The surface that this binder covers on phosphohistidine phosphatase, from Candidatus Venteria ishoeyi, has two characters. One part is a cluster of basic side chains with a histidine and a tryptophan nearby. The other is a largely nonpolar stretch of helix and loop, rich in tyrosine and proline.

The target sequence is: MKTLILLRHAKSSWDHPGLSDFERPLNARGLKNAPKMGRRLAQRQLPIEQIISSPAKRALTTANIVAEQLQYPLSDIQQDAQIYEASVGDLMAVVQKFDDQLSCIMLVGHNPGLTSLSYYLTAYQVNNMPTCSLFCAEFDSERWENIHPASGQMTFFDYPKKIA

The starting design, a 91-residue minibinder, is: MEERRRFDRRRLERIIEDYAEIQMEFAFREGRRIDDAELDEMVIVGIRLYLRSDAAEGYSRDELLRDIGYDAFFAEAKERIRRRYERRLRQ

Here is the predicted structure of the unmutated complex.
């Protein structure tokens, strides 16, 4: 059994015209929603063994804030540049490289790649993953490289405006 | 400033093609053929996915369709998808 949690980064700011896209920080809404969604994820008591994030500031900041709510050590968060502005193919390459000894992994990334990946993996269509949303899929596989299209079952989809 | 709204044609094209590849993969696994209306839908959905991305924040559908030259863009994108689909059928 493999569990993949997709987290789209929280809302970012466009108020810093001197910054590159890579460097754009979270805005106030993002800073409010990230800890909220981290707490909701923590309540699920999932055994998250690895967090891997796009190195873009908005994604990594989201990952750090959520990890704090999970009591996951920030120094253990891995970064993979392949996640930044990734196609579904790029994201699949990242997922298929995951360590087979790890059964529950969270990937923090961007749209539309994450929305497309959620559909690719499960055939479950959410139409859009909002900022700071969580999409979780389970796979009946012992190896990450054997995950294939429509092989996963969506177990939950959660987002800031969802009434819990 | 114009920089508050950005149009990235190549990113839009890649998003459309990425979505089309997903649809082709599902059709092949199901043993079914993709018809002409499904090719149209792939372009339409790809444009919607772009509009919901960070890069298109605040950019309306109507603004995008005007800026890309919709009819020519649609025909080009659909033809690229159709050619890719035909190549995959031969594999």

All the structures here are computed, and every gain or loss in binding comes from prediction, not experiment. Mutations are always in the binder, and each mutant is made from, and compared with, the best design so far.

We begin with D18Q, in the binder's first helix. Asp18 lies against the target's Ser87 and Val88 and hydrogen bonds to the Val88 backbone. Predicted affinity decreases sharply, and the mutant cannot be placed reliably on the target. Val88 sits at the start of a helix, where exposed backbone NH groups often favor a negative partner, so losing the charge may be the problem.

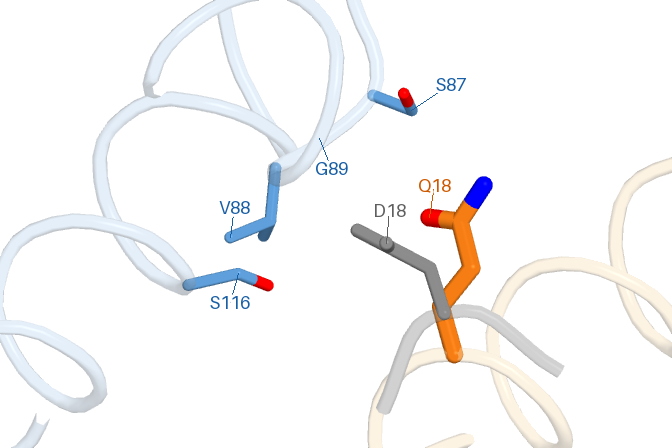
D18Q beside the target's Ser87, Val88, Gly89 and Ser116, with the old side chain in gray, the new one in orange and target residues in blue. Throughout, dashed lines are the polar contacts of just the one model drawn; only those that persist from model to model count as bonds in the text.

D54L+E57D changes two acidic residues in a binder loop. Asp54 forms salt bridges with the target's Arg8, Arg24 and Arg58 and a hydrogen bond with His9, while Glu57 pairs with Lys11 and hydrogen bonds to Trp14. This mutant comes out far behind in the prediction, with no dependable binding mode. Leucine cannot balance an arginine cluster, and aspartate has less reach than glutamate, but the two effects cannot be separated here.

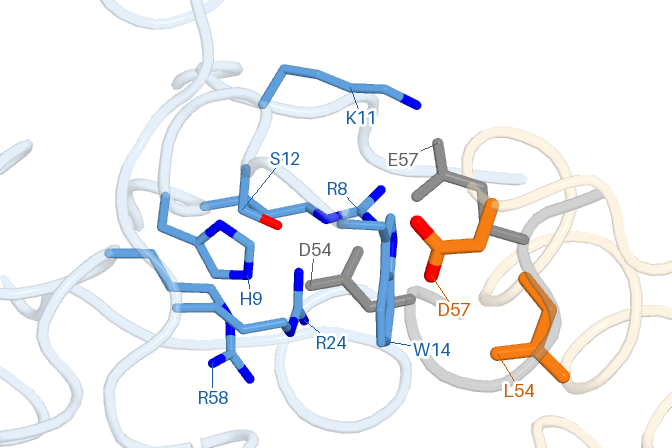
D54L+E57D among the target's Arg8, His9, Lys11, Trp14, Arg24 and Arg58.

I15K+I22V alters the nonpolar face of the first helix. Ile15 rests on the target's Pro112, and Ile22 fits among Val88, Ser116, Tyr119 and Tyr120. There is a large decrease in predicted affinity, and the position of the binder becomes uncertain. Lysine brings charge to a nonpolar contact and valine fills less space, so either or both could be responsible.

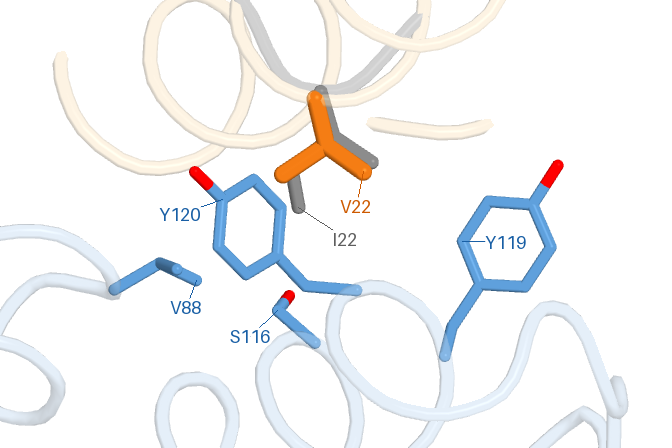
I22V with the target's Val88, Ser116, Tyr119 and Tyr120.

A55G removes the methyl group from a loop residue that has no consistent contact with the target. Predicted affinity is essentially unchanged, and the starting design stays in place. Gly55 makes no lasting contact either. Elsewhere, the binder's Asp18 loses both its packing and its hydrogen bond with the target's Val88, which suggests that these particular contacts are dispensable.

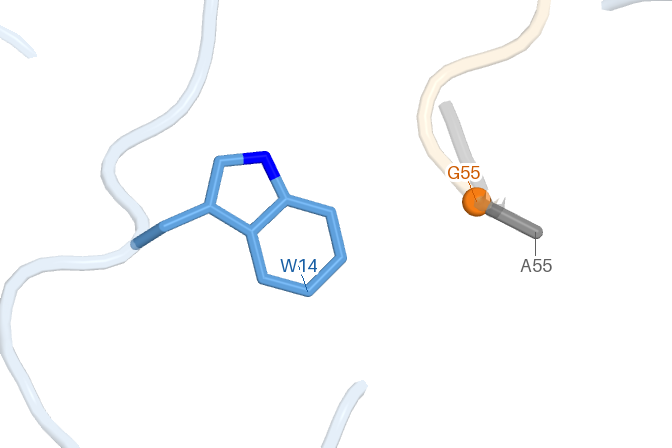
A55G near the target's Trp14.

F26L replaces an aromatic ring in the first helix that touches the target's Tyr119, Tyr120, Ala123 and Pro149. The mutant falls far behind in the prediction, and no trustworthy complex emerges. Leucine is still hydrophobic, so the likely issue is size and shape: it lacks the broad, flat face with which phenylalanine spans the tyrosines and the proline.

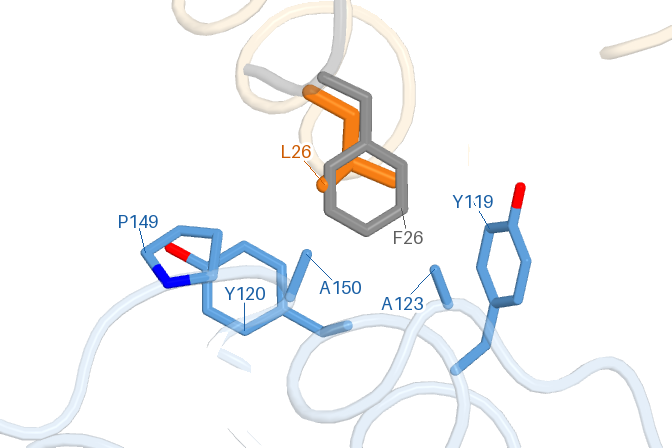
F26L with the target's Tyr119, Tyr120, Ala123, Pro149 and Ala150.

About one turn further along, R29V changes an arginine that leans against the target's Pro149. Predicted affinity decreases greatly, and the binder has no well-defined placement. One modest contact hardly explains so large an effect. Valine is shorter, uncharged and less suited to a helix, so the cost may lie partly within the binder itself.

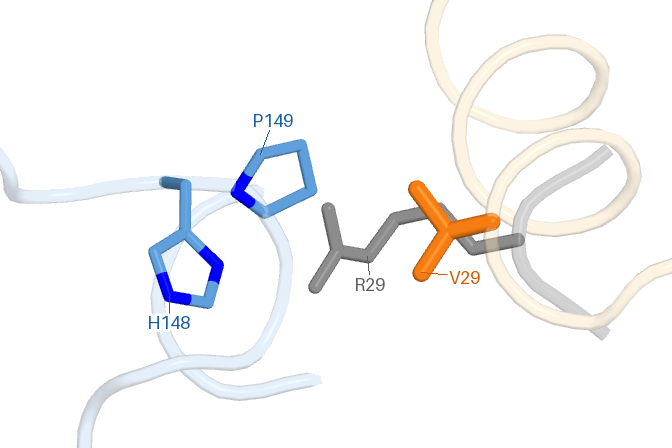
R29V beside the target's His148 and Pro149.

D18E lengthens the acidic side chain that meets the target's Ser87 and Val88. The prediction puts this mutant about level with the starting design, which is retained. Glu18 keeps the Ser87 contact and the hydrogen bond to the Val88 backbone, though it no longer packs against Val88. The binder's Gln23 and Leu49 gain packing with the target's Tyr119 and Thr115, respectively, while Ile22 draws away from Val88 and Ser116, and Arg29 from Pro149. Since glutamate is tolerated and glutamine is not, charge seems to matter more than length at position 18.

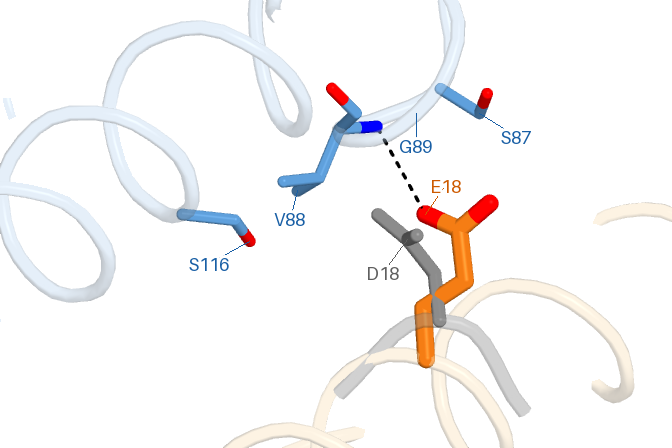
D18E with the target's Ser87, Val88, Gly89 and Ser116.

I22R puts a long, basic side chain in place of the isoleucine surrounded by the target's Val88, Ser116, Tyr119 and Tyr120. The result is a steep decrease in predicted affinity, without a credible docked structure. Arginine probably crowds this site and buries a charge with no acidic partner.

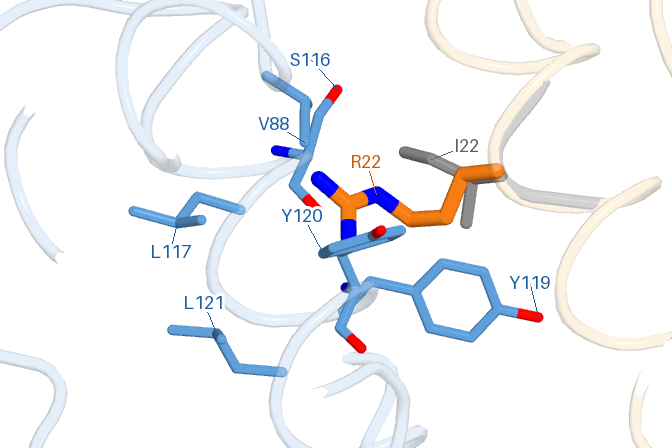
I22R among the target's Val88, Ser116, Leu117, Tyr119, Tyr120 and Leu121.

L12I exchanges one isomer for another at a position in the first helix that makes no regular contact with the target. Predicted affinity increases, and this mutant becomes the best design so far. Ile12 also stays clear of the target. The binder even gives up packing of Asp18 with Ser87 and of Glu25 with Tyr120, along with the hydrogen bond from Glu57 to Trp14. The contacts do not explain the gain, though a change in the binder's internal packing is possible.

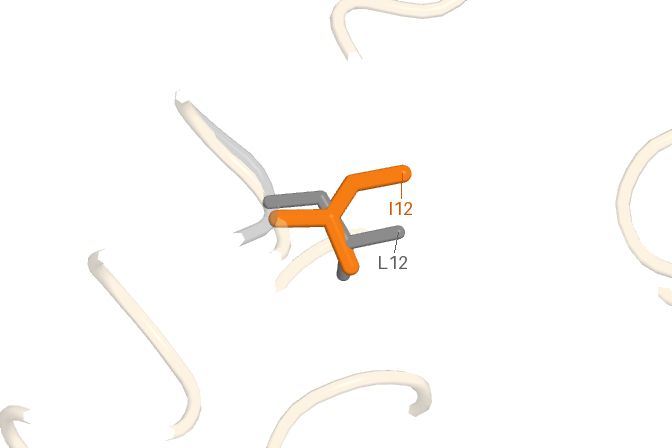
L12I, with no target residue near enough to be drawn.

On this new background, D54W substitutes a bulky aromatic ring for the aspartate held by the target's Arg8, Arg24, Arg58 and His9. The mutant comes out far behind in the prediction and finds no convincing fit. Tryptophan can stack with arginine, but here it presumably takes up too much room while leaving the positive charges unbalanced.

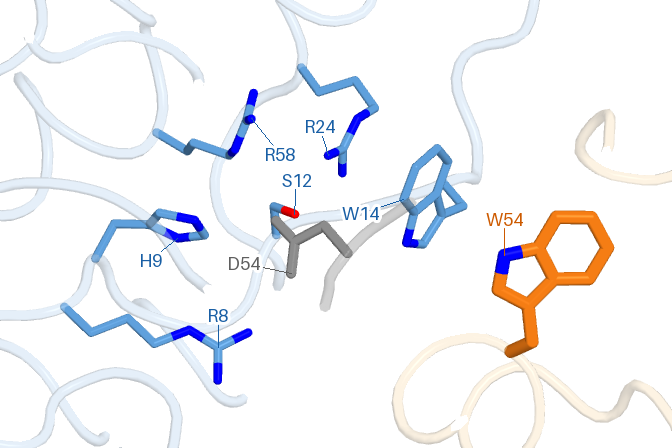
D54W with the target's Arg8, His9, Ser12, Trp14, Arg24 and Arg58.

Q23E turns an amide into a carboxylate in the first helix, where Gln23 lies against the target's Tyr119 and hydrogen bonds to it. This mutant comes out ahead in the prediction, so Q23E is carried forward with L12I. Glu23 preserves both interactions, and the binder's Tyr19 gains a hydrogen bond to the target's Gln125. A carboxylate is a stronger acceptor than an amide for a tyrosine hydroxyl, which may account for the improvement.

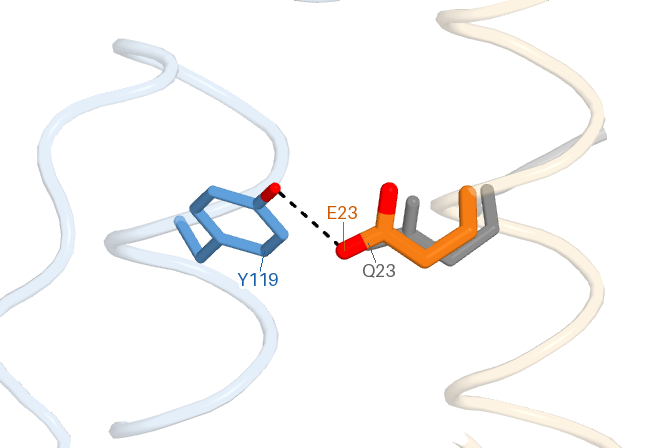
Q23E next to the target's Tyr119.

E23M+L49F changes that same Tyr119 partner together with Leu49, which touches the target's Thr115 from the binder's second helix. Predicted affinity decreases by a wide margin. Met23 only grazes Tyr119, whereas Phe49 reaches Pro112 as well as Thr115. The binder's Asp18 regains its contacts with Ser87 and Val88, but Tyr19 loses its hydrogen bond to Gln125, the Arg52 backbone loses one to Arg8, and Ser53 leaves Asn111. Losing the polar group at position 23 is a plausible cause, although the pair does not isolate it.

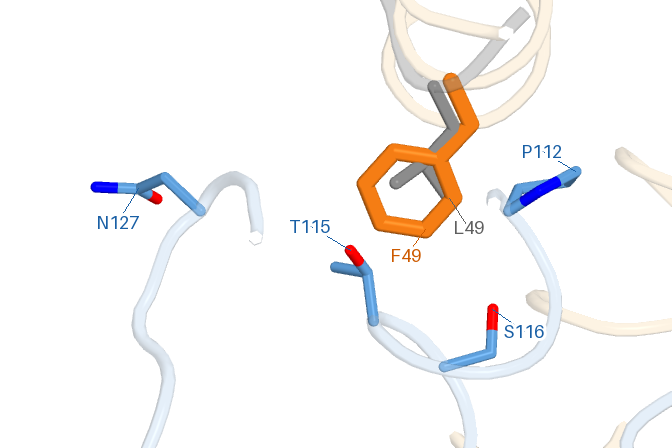
L49F with the target's Pro112, Thr115, Ser116 and Asn127.

R5K keeps the positive charge at a loop position near the binder's N-terminus, where Arg5 rests against the target's Trp14 in the best design so far. Predicted affinity holds roughly steady, and the mutation is not kept. Lys5 has no persistent contact with the target, so the interaction with the tryptophan appears to contribute little.

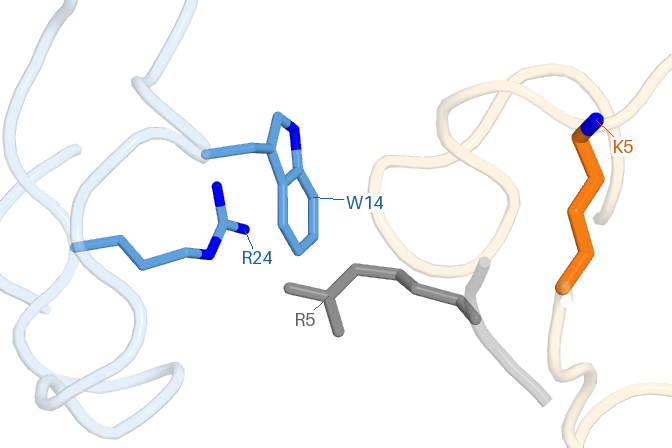
R5K near the target's Trp14 and Arg24.

D54S places a small, neutral, polar residue where aspartate engages the target's Arg8, Arg24, Arg58 and His9. Predicted affinity decreases drastically, and the binding mode is left unresolved. Serine is unlikely to clash and can still form hydrogen bonds, which makes this an informative comparison. What it shares with leucine and tryptophan is the absence of negative charge, the likeliest requirement of this site.

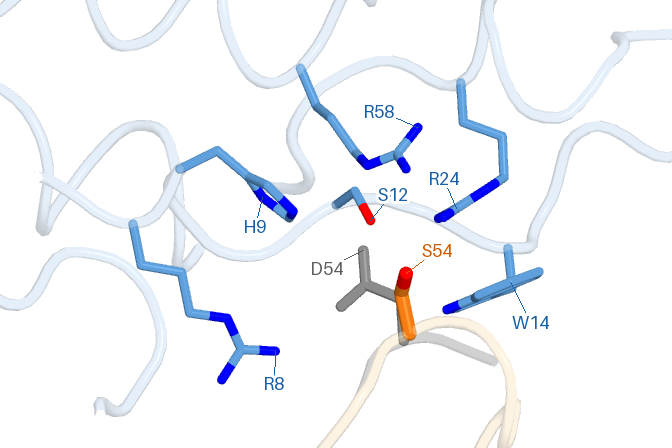
D54S among the target's Arg8, His9, Ser12, Trp14, Arg24 and Arg58.

R5L swaps the arginine beside the target's Trp14 for a hydrophobic residue. The mutant is neither ahead nor behind in the prediction and is set aside. Leu5 does not settle against the target, and the binder's Arg52 loses its backbone hydrogen bond to Arg8. Position 5 apparently does not need a charge.

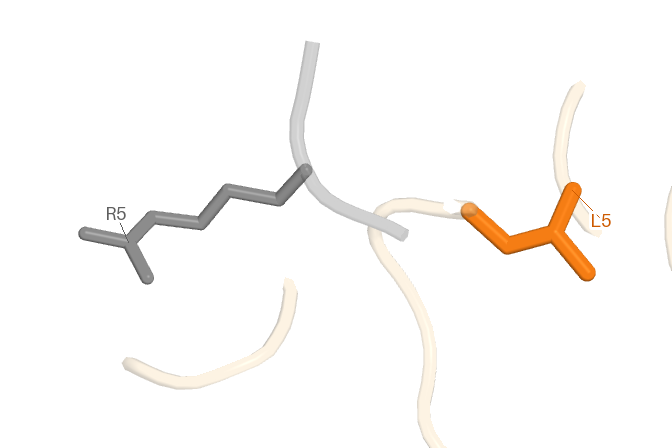
R5L, shown without target residues because none lies close enough.

F26I introduces a beta-branched side chain in place of the ring that covers the target's Tyr119, Tyr120, Ala123 and Pro149. This leaves the mutant far behind in the prediction. Of those partners, Ile26 reaches only Tyr119, and the binder's Tyr19 loses its hydrogen bond to Gln125. Added contacts of Ile22 with Val88, Arg29 with His148 and Glu57 with Trp14 do not compensate. As with leucine, a smaller aliphatic group seems unable to cover this patch.

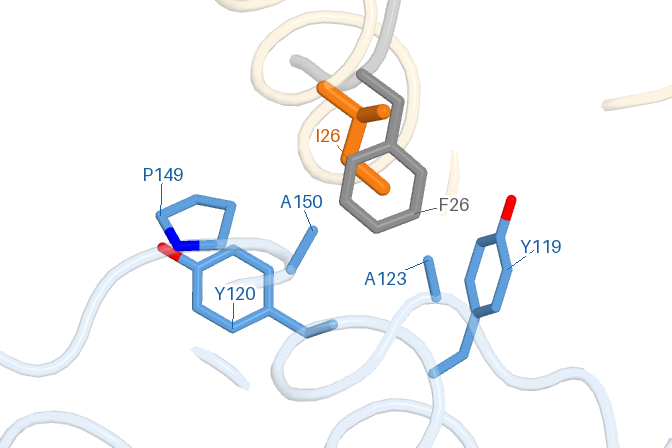
F26I with the target's Tyr119, Tyr120, Ala123, Pro149 and Ala150.

E3Y+R52G changes two distant positions. Glu3, in the N-terminal loop, has no stable contact with the target. Arg52, in the second helix, touches the target's Asn128 and hydrogen bonds through its backbone to Arg8. Predicted affinity increases, and both mutations join the best design so far. Tyr3 now lies against Trp14. Gly52 loses the Asn128 contact but makes backbone hydrogen bonds to Asn111 as well as Arg8, and the binder's Arg48 gains packing and a hydrogen bond with Asn127. Aromatic contact may help, as may a closer backbone approach or less positive charge near the target's arginines, but neither mutation can be credited alone.

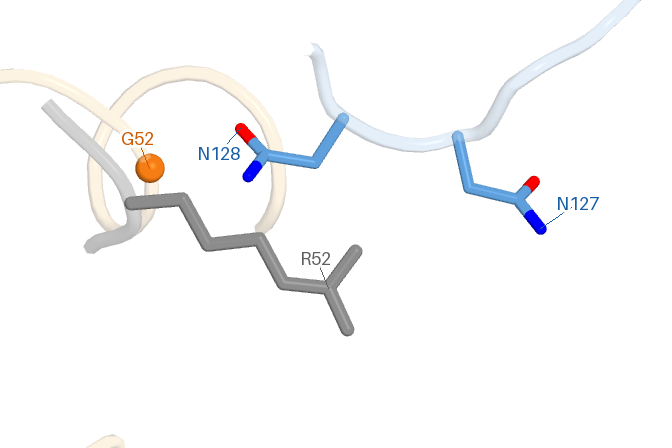
R52G beside the target's Asn127 and Asn128.

R5G+L49Y removes the side chain that touches the target's Trp14 from position 5 and enlarges the one that touches Thr115 from position 49. Predicted affinity is about the same, so neither mutation is adopted. Gly5 makes no consistent contact. Tyr49 spreads across Thr115, Ser116, Gln125 and Asn127 and hydrogen bonds to Gln125, while the binder's Ile22 regains Val88. More contacts need not mean tighter predicted binding, although the two mutations could be offsetting each other. The apparent room for a ring here also casts suspicion on methionine in E23M+L49F.

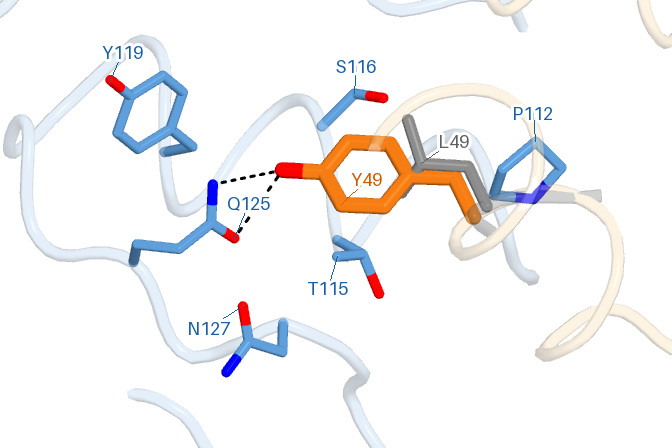
L49Y with the target's Pro112, Thr115, Ser116, Tyr119, Gln125 and Asn127.

The best design overall carries E3Y+L12I+Q23E+R52G. It comes out far ahead of the starting design in the prediction, and its interface is modelled with confidence.

Its sequence is: MEYRRRFDRRRIERIIEDYAEIEMEFAFREGRRIDDAELDEMVIVGIRLYLGSDAAEGYSRDELLRDIGYDAFFAEAKERIRRRYERRLRQ

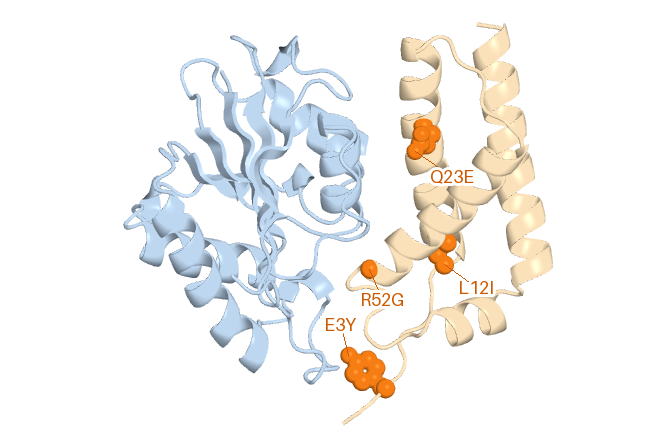
The whole final complex, with the target in pale blue, the binder in pale orange and the side chains that differ from the start as orange spheres.

The predictions favor a binder that answers both parts of this surface. At the basic cluster, they favor aspartate at binder position 54, facing the target's Arg8, Arg24, Arg58 and His9, with Glu57 reaching Lys11. On the nonpolar stretch, they favor the aromatic Phe26 across the target's Tyr119, Tyr120, Ala123, Pro149 and Ala150, with the compact, hydrophobic Ile22 against the tyrosines and Ile15 on Pro112. Glutamate at position 23 is the preferred partner for Tyr119. An acid at position 18 and arginine at 29 are also worth keeping, though the contacts do not fully explain why.

Around this core, the predictions favor isoleucine at binder position 12 and, as a pair, Tyr3 against the target's Trp14 with Gly52 presenting its backbone to Arg8 and Asn111. Position 5 tolerates varied side chains, and position 55 accepts glycine. The changes to avoid, by these predictions, are neutralizing position 54 or 18, putting a positive charge at 22, shortening 29 to valine, and trading the ring at 26 for a smaller aliphatic side chain.